# Side-chain replacements in a minibinder against a Veillonella helix-turn-helix protein

The target was a DNA-binding helix-turn-helix protein from Veillonella sp. CAG:933, or possibly one domain of it, with the sequence: MDIRKYTSTKIKEYRKQRGLTQKELGDLVGVKHNTISGYENGTNEPEQDILFKIASALHISINELFPETKISFLIMALIFQNV

The starting design was a helical minibinder of 94 residues: SEEEFKRTMREVLREDPKVAELFRRVAGRIKGVSEEEVFDVFARFLLKLFELEGVPVTPVAVARELWVLLSALDKMSDEELGRKYRFVKRIANQ

Modelled complex:
Amino acid sequence: MDIRKYTSTKIKEYRKQRGLTQKELGDLVGVKHNTISGYENGTNEPEQDILFKIASALHISINELFPETKISFLIMALIFQNV
Amino acid sequence: SEEEFKRTMREVLREDPKVAELFRRVAGRIKGVSEEEVFDVFARFLLKLFELEGVPVTPVAVARELWVLLSALDKMSDEELGRKYRFVKRIANQ
């Protein structure tokens, strides 16, 4: 799965769930509404600091914007391994 | 480096209140260990996995994997958590 597409989709989903327009989210984050549009359609990749601001504005952990990784699966394997 | 990873992990705790709350909850359930030690152990453990997989240390990546570790440990009983902490610490120190 394309991580940028996943993140873009999740930003849009949570924004709509919170009842925010792209302009309203942009105002909360400190970016223009067309910048939010670019994040949500995958044409613009937000910087690390902006991603934390987006998560804060949506009242979620940043983890809600990203899929599980190979490291994520390694952690689960190690933690739940019976030894 | 361990210092770079710890610096990034501190930034995550500062920027993501949900991760920070979960960290404090898990760390507080580990008997006989300071929150500072738990932080250092988890940082070393995660760094080893980042190095093994060749993944760059960024705030988003650290937040992701710290959350996965904390969520898994948080689901355990206090007894299981204590045993898994010692296992995680053993890996961190290898």
């Amino acid at each position: 799965m394309d991580i940028r597409k996943y993140t873009s989709t999740k930003i849009k989903e949570y924004r709509k769930q919170r009842g925010l327009t792209q302009k309203e989210l942009g105002d909360l984050v400190g970016v223009k509404h067309n910048t939010i549009s670019g994040y949500e359609n995958g044409t613009n990749e937000p910087e690390q600091d902006i991603l934390f601001k987006i998560a804060s504005a949506l009242h979620i952990s940043i983890n809600e914007l990203f899929p599980e990784t190979k490291i994520s699966f390694l952690i689960m394997a190690l933690i739940f391994q019976n030894v | 480096s361990e210092e770079e990873f710890k610096r990034t992990m501190r930034e995550v705790l500062r920027e993501d209140p949900k991760v920070a709350e979960l960290f404090r909850r898990v760390a507080g359930r580990i008997k006989g260990v300071s929150e500072e030690e738990v932080f250092d152990v988890f940082a070393r453990f995660l760094l080893k996995l980042f190095e093994l997989e060749g993944v760059p240390v960024t705030p988003v990546a650290v937040a992701r994997e710290l959350w996965v570790l904390l969520s898994a440990l948080d689901k355990m009983s206090d007894e299981e958590l204590g045993r898994k902490y010692r296992f995680v610490k053993r890996i961190a120190n290898q």

The site had two main parts. Near the target's C-terminus, a helix presented a hydrophobic face made of Ile71, Leu74, Ile75, Leu78 and Ile79, against which lay the binder's third, fourth and fifth helices. The second part was a more polar patch that included target Gln48, Phe52 and the stretch from Ile60 to Thr69. It met the start of the binder's fourth helix and the junction of its first two helices.

All structures and outcomes described here were computed, by predicting each complex and scoring its interface, and none was confirmed by experiment. Each variant carried one replacement and was compared with the running best from which it was made.

## The fourth helix and the rim of the site

The first variant carried Leu69Tyr, in the binder's fourth helix, where leucine had rested against target Ile75 and Ile79. It was far inferior to the starting design by the score. Tyrosine reached the same isoleucines, while binder Asp16 no longer packed against target Ser61. These contacts hardly explain so large a loss, but a rigid ring with a hydroxyl group probably suited this aliphatic surface less well than leucine.

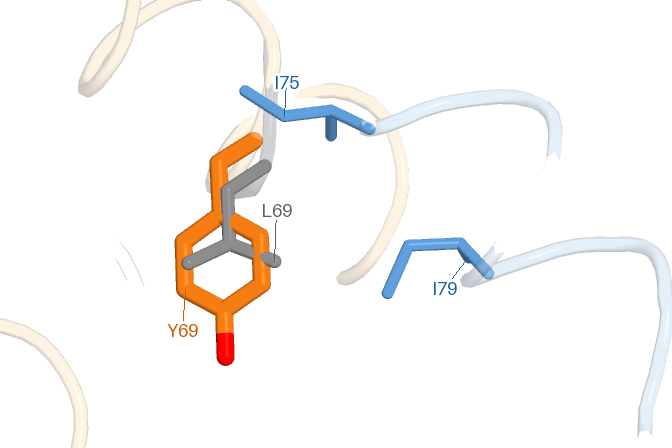
Leu69Tyr beside target Ile75 and Ile79, with the old side chain in gray, the new one in orange and target residues in blue. Dashes in these pictures mark polar contacts in a single prediction; the text follows the consensus of the predictions, so the two can differ.

Trp67Arg, in the same helix, removed an indole ring that had lain against target Asn63. The calculation strongly disfavored it. The variant could not be placed on the target with confidence, so no contacts could be assigned to the arginine. The broad ring may have supplied packing that a flexible, charged chain could not.

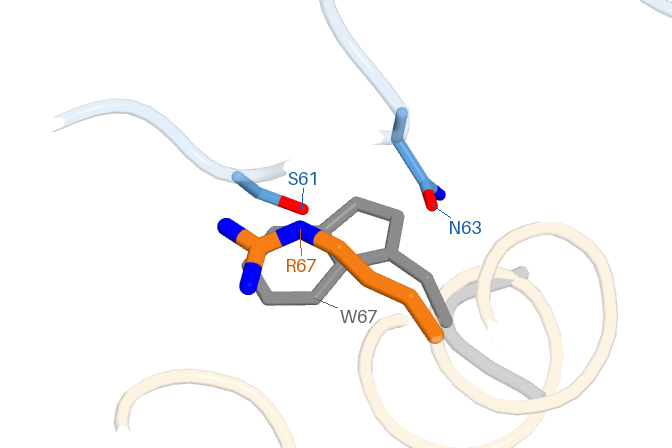
Trp67Arg with target Ser61 and Asn63.

Arg64Met altered a fourth-helix residue that touched target Phe66 and Glu68, hydrogen-bonded to the backbone of target Pro67, and used its own backbone to bond to target Asn63. The score was essentially unchanged, and the starting design remained the running best. Methionine lay against target Asn63 and Phe66 without either hydrogen bond, suggesting that nonpolar packing could stand in for them.

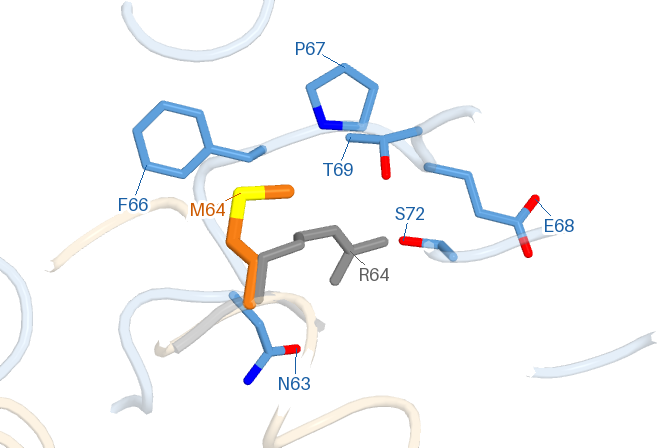
Arg64Met among target Asn63, Phe66, Pro67 and Glu68.

At the end of the binder's first helix, Glu15Arg reversed the charge of a residue that leaned on target Phe52. The modelled interaction became stronger, and this variant became the running best. Arginine kept that contact and reached target Asp49, forming a salt bridge and a hydrogen bond to its backbone. Pairing opposite charges probably outweighed the packing lost elsewhere, between binder Asp16 and Ala63 and target Phe52, and between binder Val68 and target Met76.

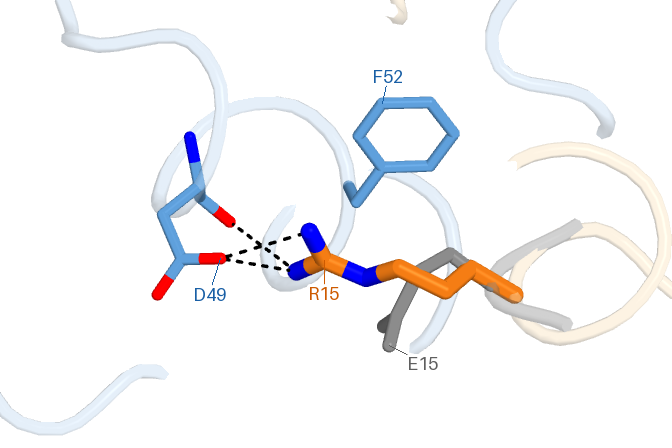
Glu15Arg with target Asp49 and Phe52.

Arg64Met was then repeated in the binder carrying Arg15. Here binder Arg64 touched target Phe66 and Thr69 and still made its backbone hydrogen bond to target Asn63. Again the calculation was indifferent, and arginine was retained. Methionine settled against target Asn63 and Phe66 as before, and binder Trp67 gained a hydrogen bond to that asparagine. A positive charge thus appeared dispensable at this position.

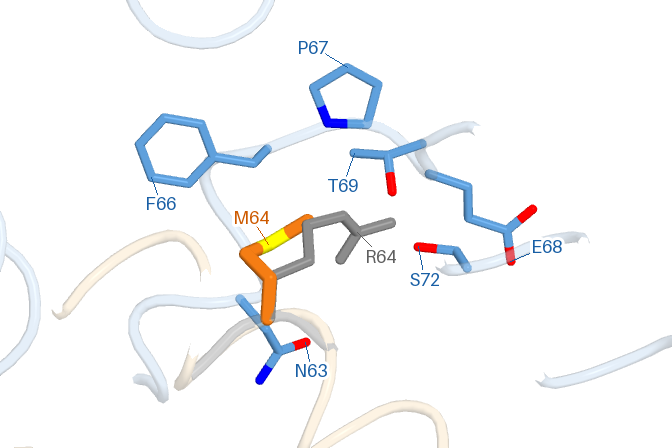
Arg64Met with target Asn63, Phe66, Thr69 and nearby residues.

## The target's C-terminal helix and the approach to Gln48

Val68Phe enlarged a residue of the binder's fourth helix that sat against target Ser72 and Ile75. The replacement was computed to be unfavorable. Phenylalanine kept both neighbors and added target Met76, but in the binder's third helix Leu46 lost target Ile75 and Leu49 lost target Leu78. The ring may have gained its extra contact by wedging the adjacent helix away from the target.

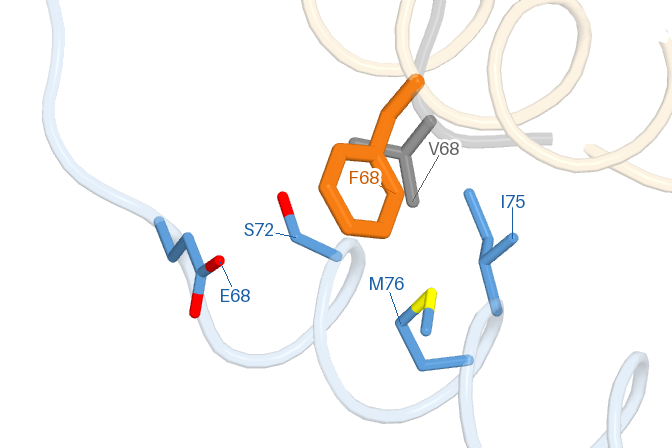
Val68Phe with target Glu68, Ser72, Ile75 and Met76.

One turn earlier, Glu65Thr shortened a side chain that touched target Ile71 and hydrogen-bonded to target Thr69 and Ser72, including the serine's backbone. The modelled interaction became much weaker. Threonine kept only the contact with Ile71. Binder Leu46 and Leu73 also parted from target Ile75 and Ile79, respectively, although binder Val68 regained target Met76. Glutamate probably anchored the start of the target helix, where exposed backbone amides and hydroxyl groups suit a carboxylate, and threonine was presumably too short to reach them.

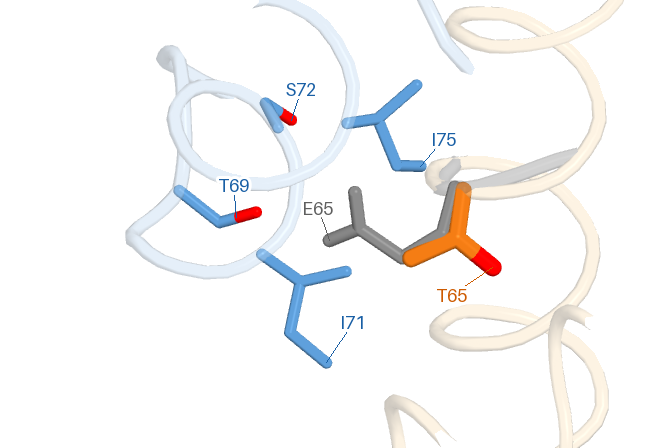
Glu65Thr with target Thr69, Ile71, Ser72 and Ile75.

Leu69His put an imidazole in place of the binder leucine that spanned target Ile75 and Ile79. This variant was inferior by the score. Histidine touched only Ile75, and the backbone hydrogen bond from binder Arg64 to target Asn63 disappeared. New contacts of binder Trp67 with target Ser61 and binder Val68 with target Met76 did not compensate. Together with the tyrosine result, this suggested that flat rings bearing polar groups fit poorly against the two isoleucines.

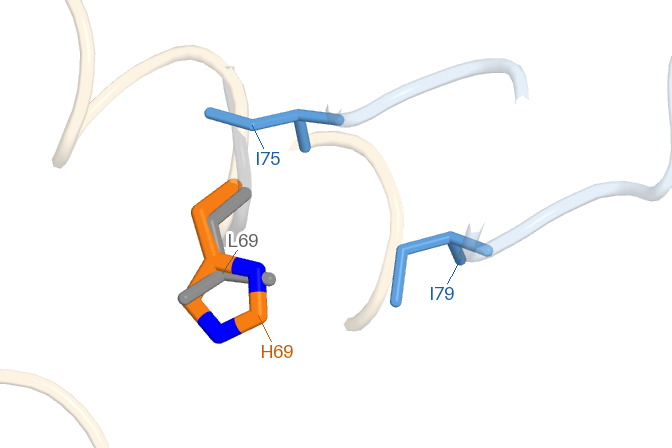
Leu69His beside target Ile75 and Ile79.

In the loop leading into the binder's fourth helix, Thr58Ile changed a residue that only grazed target Gln48. The effect was computed to be neutral, and threonine stayed. Isoleucine was just as peripheral, so its added hydrophobic surface apparently found little to cover.

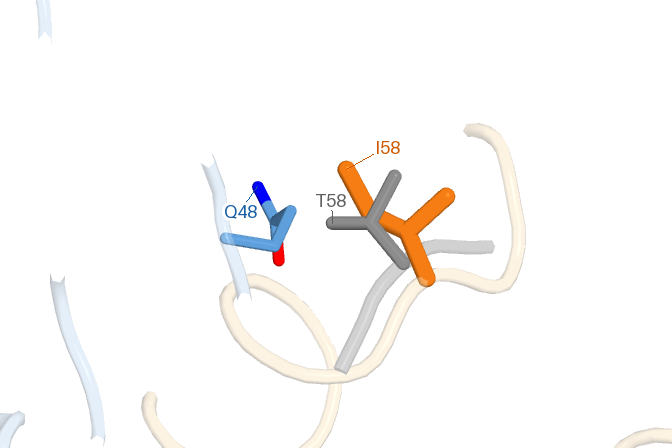
Thr58Ile near target Gln48.

Ala72Met lengthened a small residue late in the fourth helix, which in the running best touched target Phe80. The calculation neither favored nor disfavored it, and it was not carried forward. Methionine spread across target Ile75, Met76, Ile79 and Phe80, while binder Leu73 lost its contact with Ile79. That loss, or the cost of ordering a flexible chain, may have offset the wider coverage.

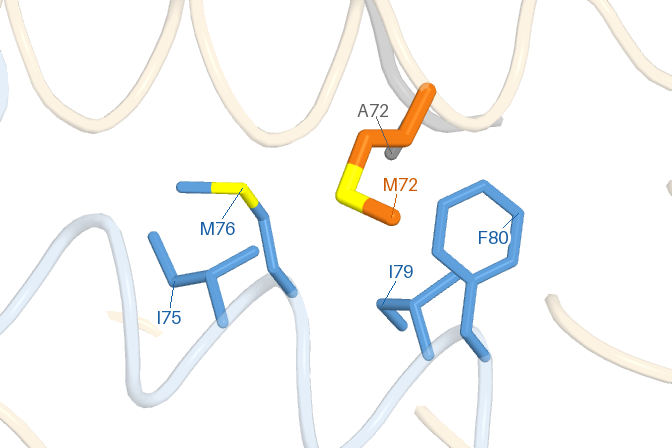
Ala72Met among target Ile75, Met76, Ile79 and Phe80.

## The patch around target Ser61 and Phe66

Lys18Pro lay at the start of the binder's second helix, where lysine had rested on target Ile60 and Ser61. The calculation favored it, and Pro18 joined Arg15 in the running best. Proline touched only Ser61, and binder Arg64 lost its packing with target Phe66, so the contacts do not account for the gain. Proline is often well accommodated in the first turn of a helix, and it may have steadied the neighboring loop that carried binder Asp16.

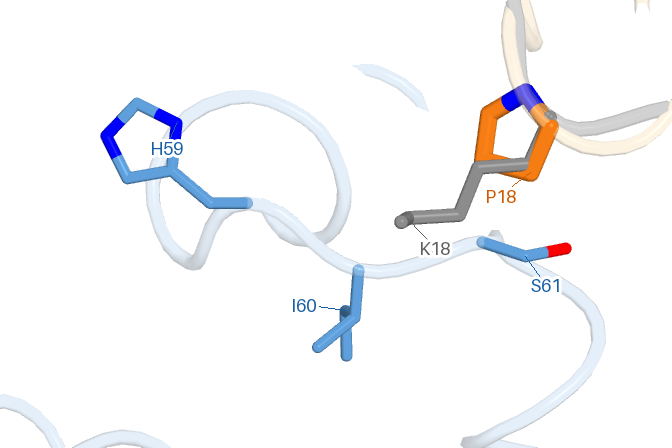
Lys18Pro with target His59, Ile60 and Ser61.

Near the start of the fourth helix, Val60Ser replaced a valine that touched target Gln48, Leu51 and Phe66 and hydrogen-bonded to Gln48 through its own backbone. The variant was superior by the score and became the running best. Serine kept the backbone bond, added a side-chain hydrogen bond to Gln48, and lay against target Ile62 and Phe66. Binder Arg64 regained target Phe66, although the backbones of binder Ala63 and Arg64 lost their bonds to target Asn63. A small hydroxyl side chain probably satisfied the glutamine while fitting closely into the space beside it.

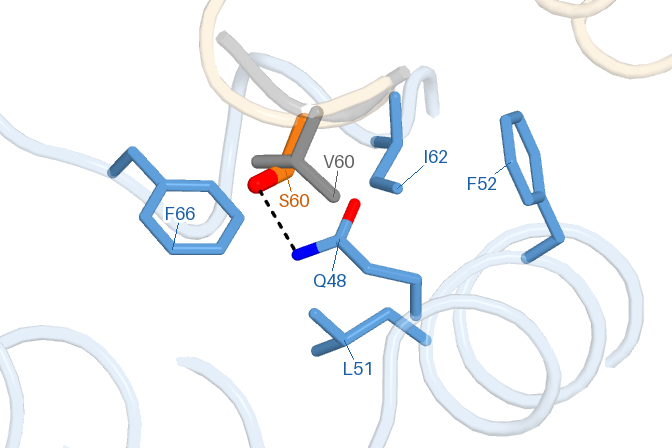
Val60Ser among target Gln48, Leu51, Phe52, Ile62 and Phe66.

## The binder's third helix and the loop after it

Val55Ile added a methylene group to a binder loop residue in contact with target Ile71. The modelled interaction stayed about as strong, and valine was kept. Isoleucine met the same partner and no other, suggesting that either branched aliphatic side chain covered it adequately.

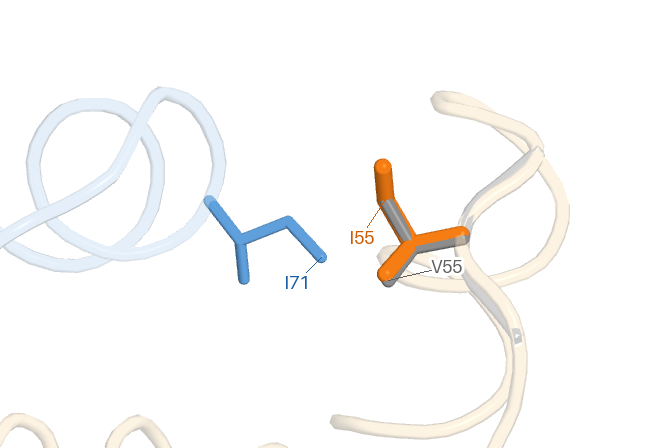
Val55Ile beside target Ile71.

Within the third helix, Leu46Phe introduced a ring where leucine had touched target Ile75. The score did not separate this variant from the running best, which stayed as it was. Phenylalanine kept the contact, while binder Glu11 gained target Phe52 and binder Leu73 lost target Ile79. This position seemed to have room for an aromatic side chain without profiting from one.

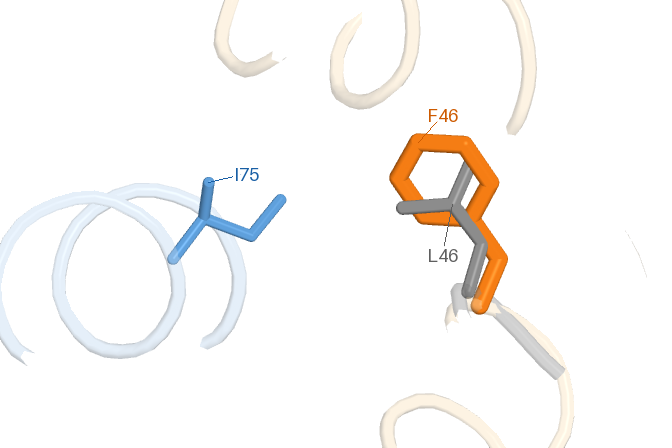
Leu46Phe beside target Ile75.

## The surface around target Gln48, Asp49 and Phe52

Val19Trp placed a bulky side chain in the binder's second helix, where valine had only brushed target Ser61 and Asn63. It was computed to be highly unfavorable. Tryptophan reached target Gln48, Phe52 and Ile62, and new contacts appeared elsewhere, including one between binder Pro18 and target Phe52. However, binder Arg15 lost both its salt bridge to target Asp49 and its contact with Phe52, and binder Asp16 lost its hydrogen bond to target Ser61. The indole probably made room for itself by displacing this polar edge of the binder.

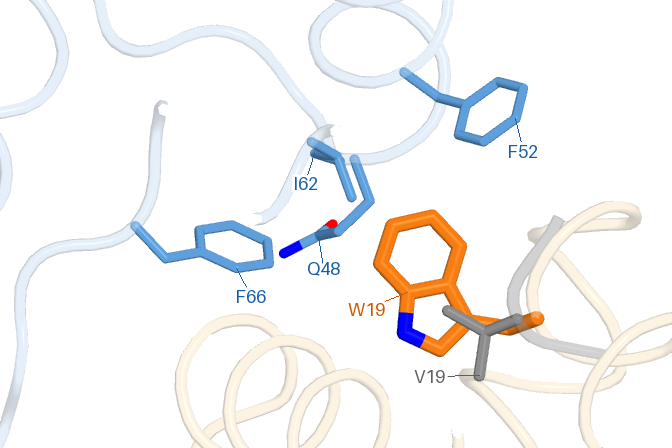
Val19Trp with target Gln48, Phe52, Ile62 and Phe66, the previous binder being superimposed on the new pose.

Arg15Met removed the charge from the first-helix residue that paired with target Asp49 and lay against target Phe52. The modelled interaction weakened. Methionine still touched Phe52, as binder Asp16 now did too, but the salt bridge was gone and binder Ser60 lost target Ile62. Since glutamate, methionine and arginine all reached the phenylalanine, the advantage of arginine most likely came from its pairing with the aspartate.

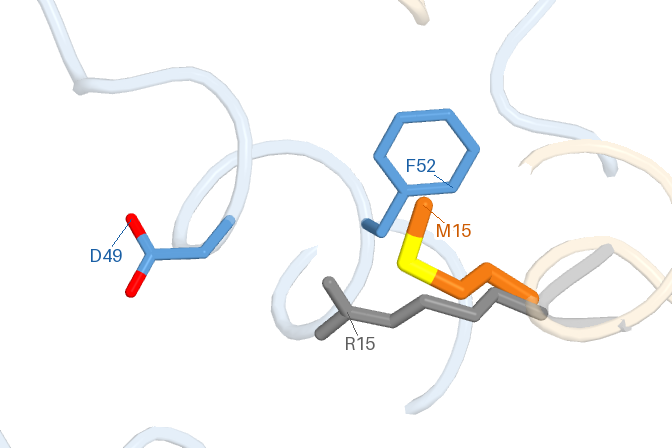
Arg15Met with target Asp49 and Phe52.

Ser60Glu put a longer, acidic side chain in place of the binder serine that bonded to target Gln48 and touched target Ile62 and Phe66. The variant was heavily disfavored by the calculation. Glutamate still hydrogen-bonded to Gln48 and touched Phe66, but lost the backbone hydrogen bond and the contact with Ile62. Offering the glutamine a partner was evidently not enough, and a large, charged group was probably hard to accommodate in this partly hydrophobic space.

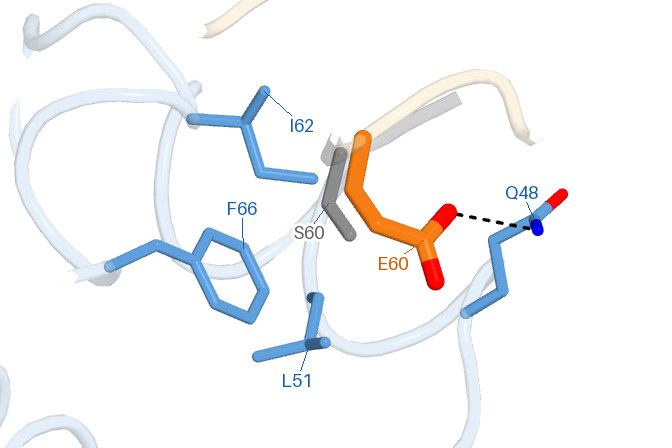
Ser60Glu among target Gln48, Leu51, Ile62 and Phe66.

## The interface as a whole

The best design overall combined Glu15Arg, Lys18Pro and Val60Ser. It was far superior to the starting design by the score, and its interface was predicted with confidence.

Its sequence was: SEEEFKRTMREVLRRDPPVAELFRRVAGRIKGVSEEEVFDVFARFLLKLFELEGVPVTPSAVARELWVLLSALDKMSDEELGRKYRFVKRIANQ

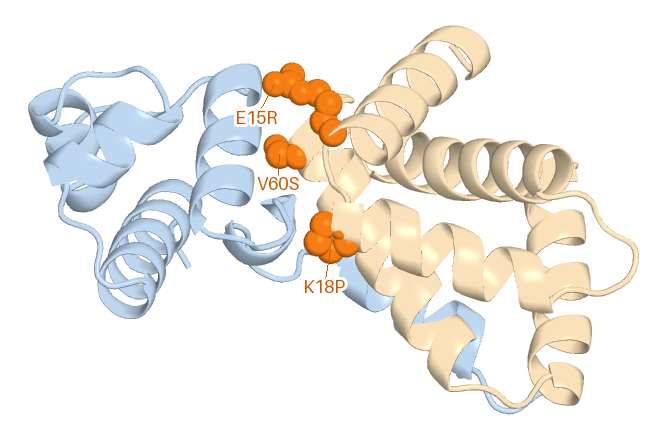
The final complex, with the target in pale blue, the binder in pale orange and the side chains that differ from the start as orange spheres.

Along the target's C-terminal helix, the predictions favored keeping the existing hydrophobic cover, supplied by binder Phe45, Leu46, Leu49, Phe50, Val55, Val68, Leu69, Ala72, Leu73 and Phe87, although several of these were never varied. Leucine was preferred at binder position 69 and the compact valine at 68. Position 65 called for glutamate, which could reach target Thr69 and Ser72.

On the more polar patch, the predictions favored arginine at binder position 15 opposite target Asp49, proline at 18 beside target Ser61, a small hydrogen-bonding serine at 60 beside target Gln48, and tryptophan at 67 against target Asn63. Binder positions 46, 55, 58, 64 and 72 accepted the hydrophobic replacements tried, with no computed benefit.

The predictions argued against rings at binder positions 68 and 69, a bulky residue at 19, a long acidic one at 60, a shortened one at 65, arginine at 67 and loss of the positive charge at 15. Larger side chains often touched more of the target, but they were disfavored where established packing or polar pairs were widely disturbed in exchange.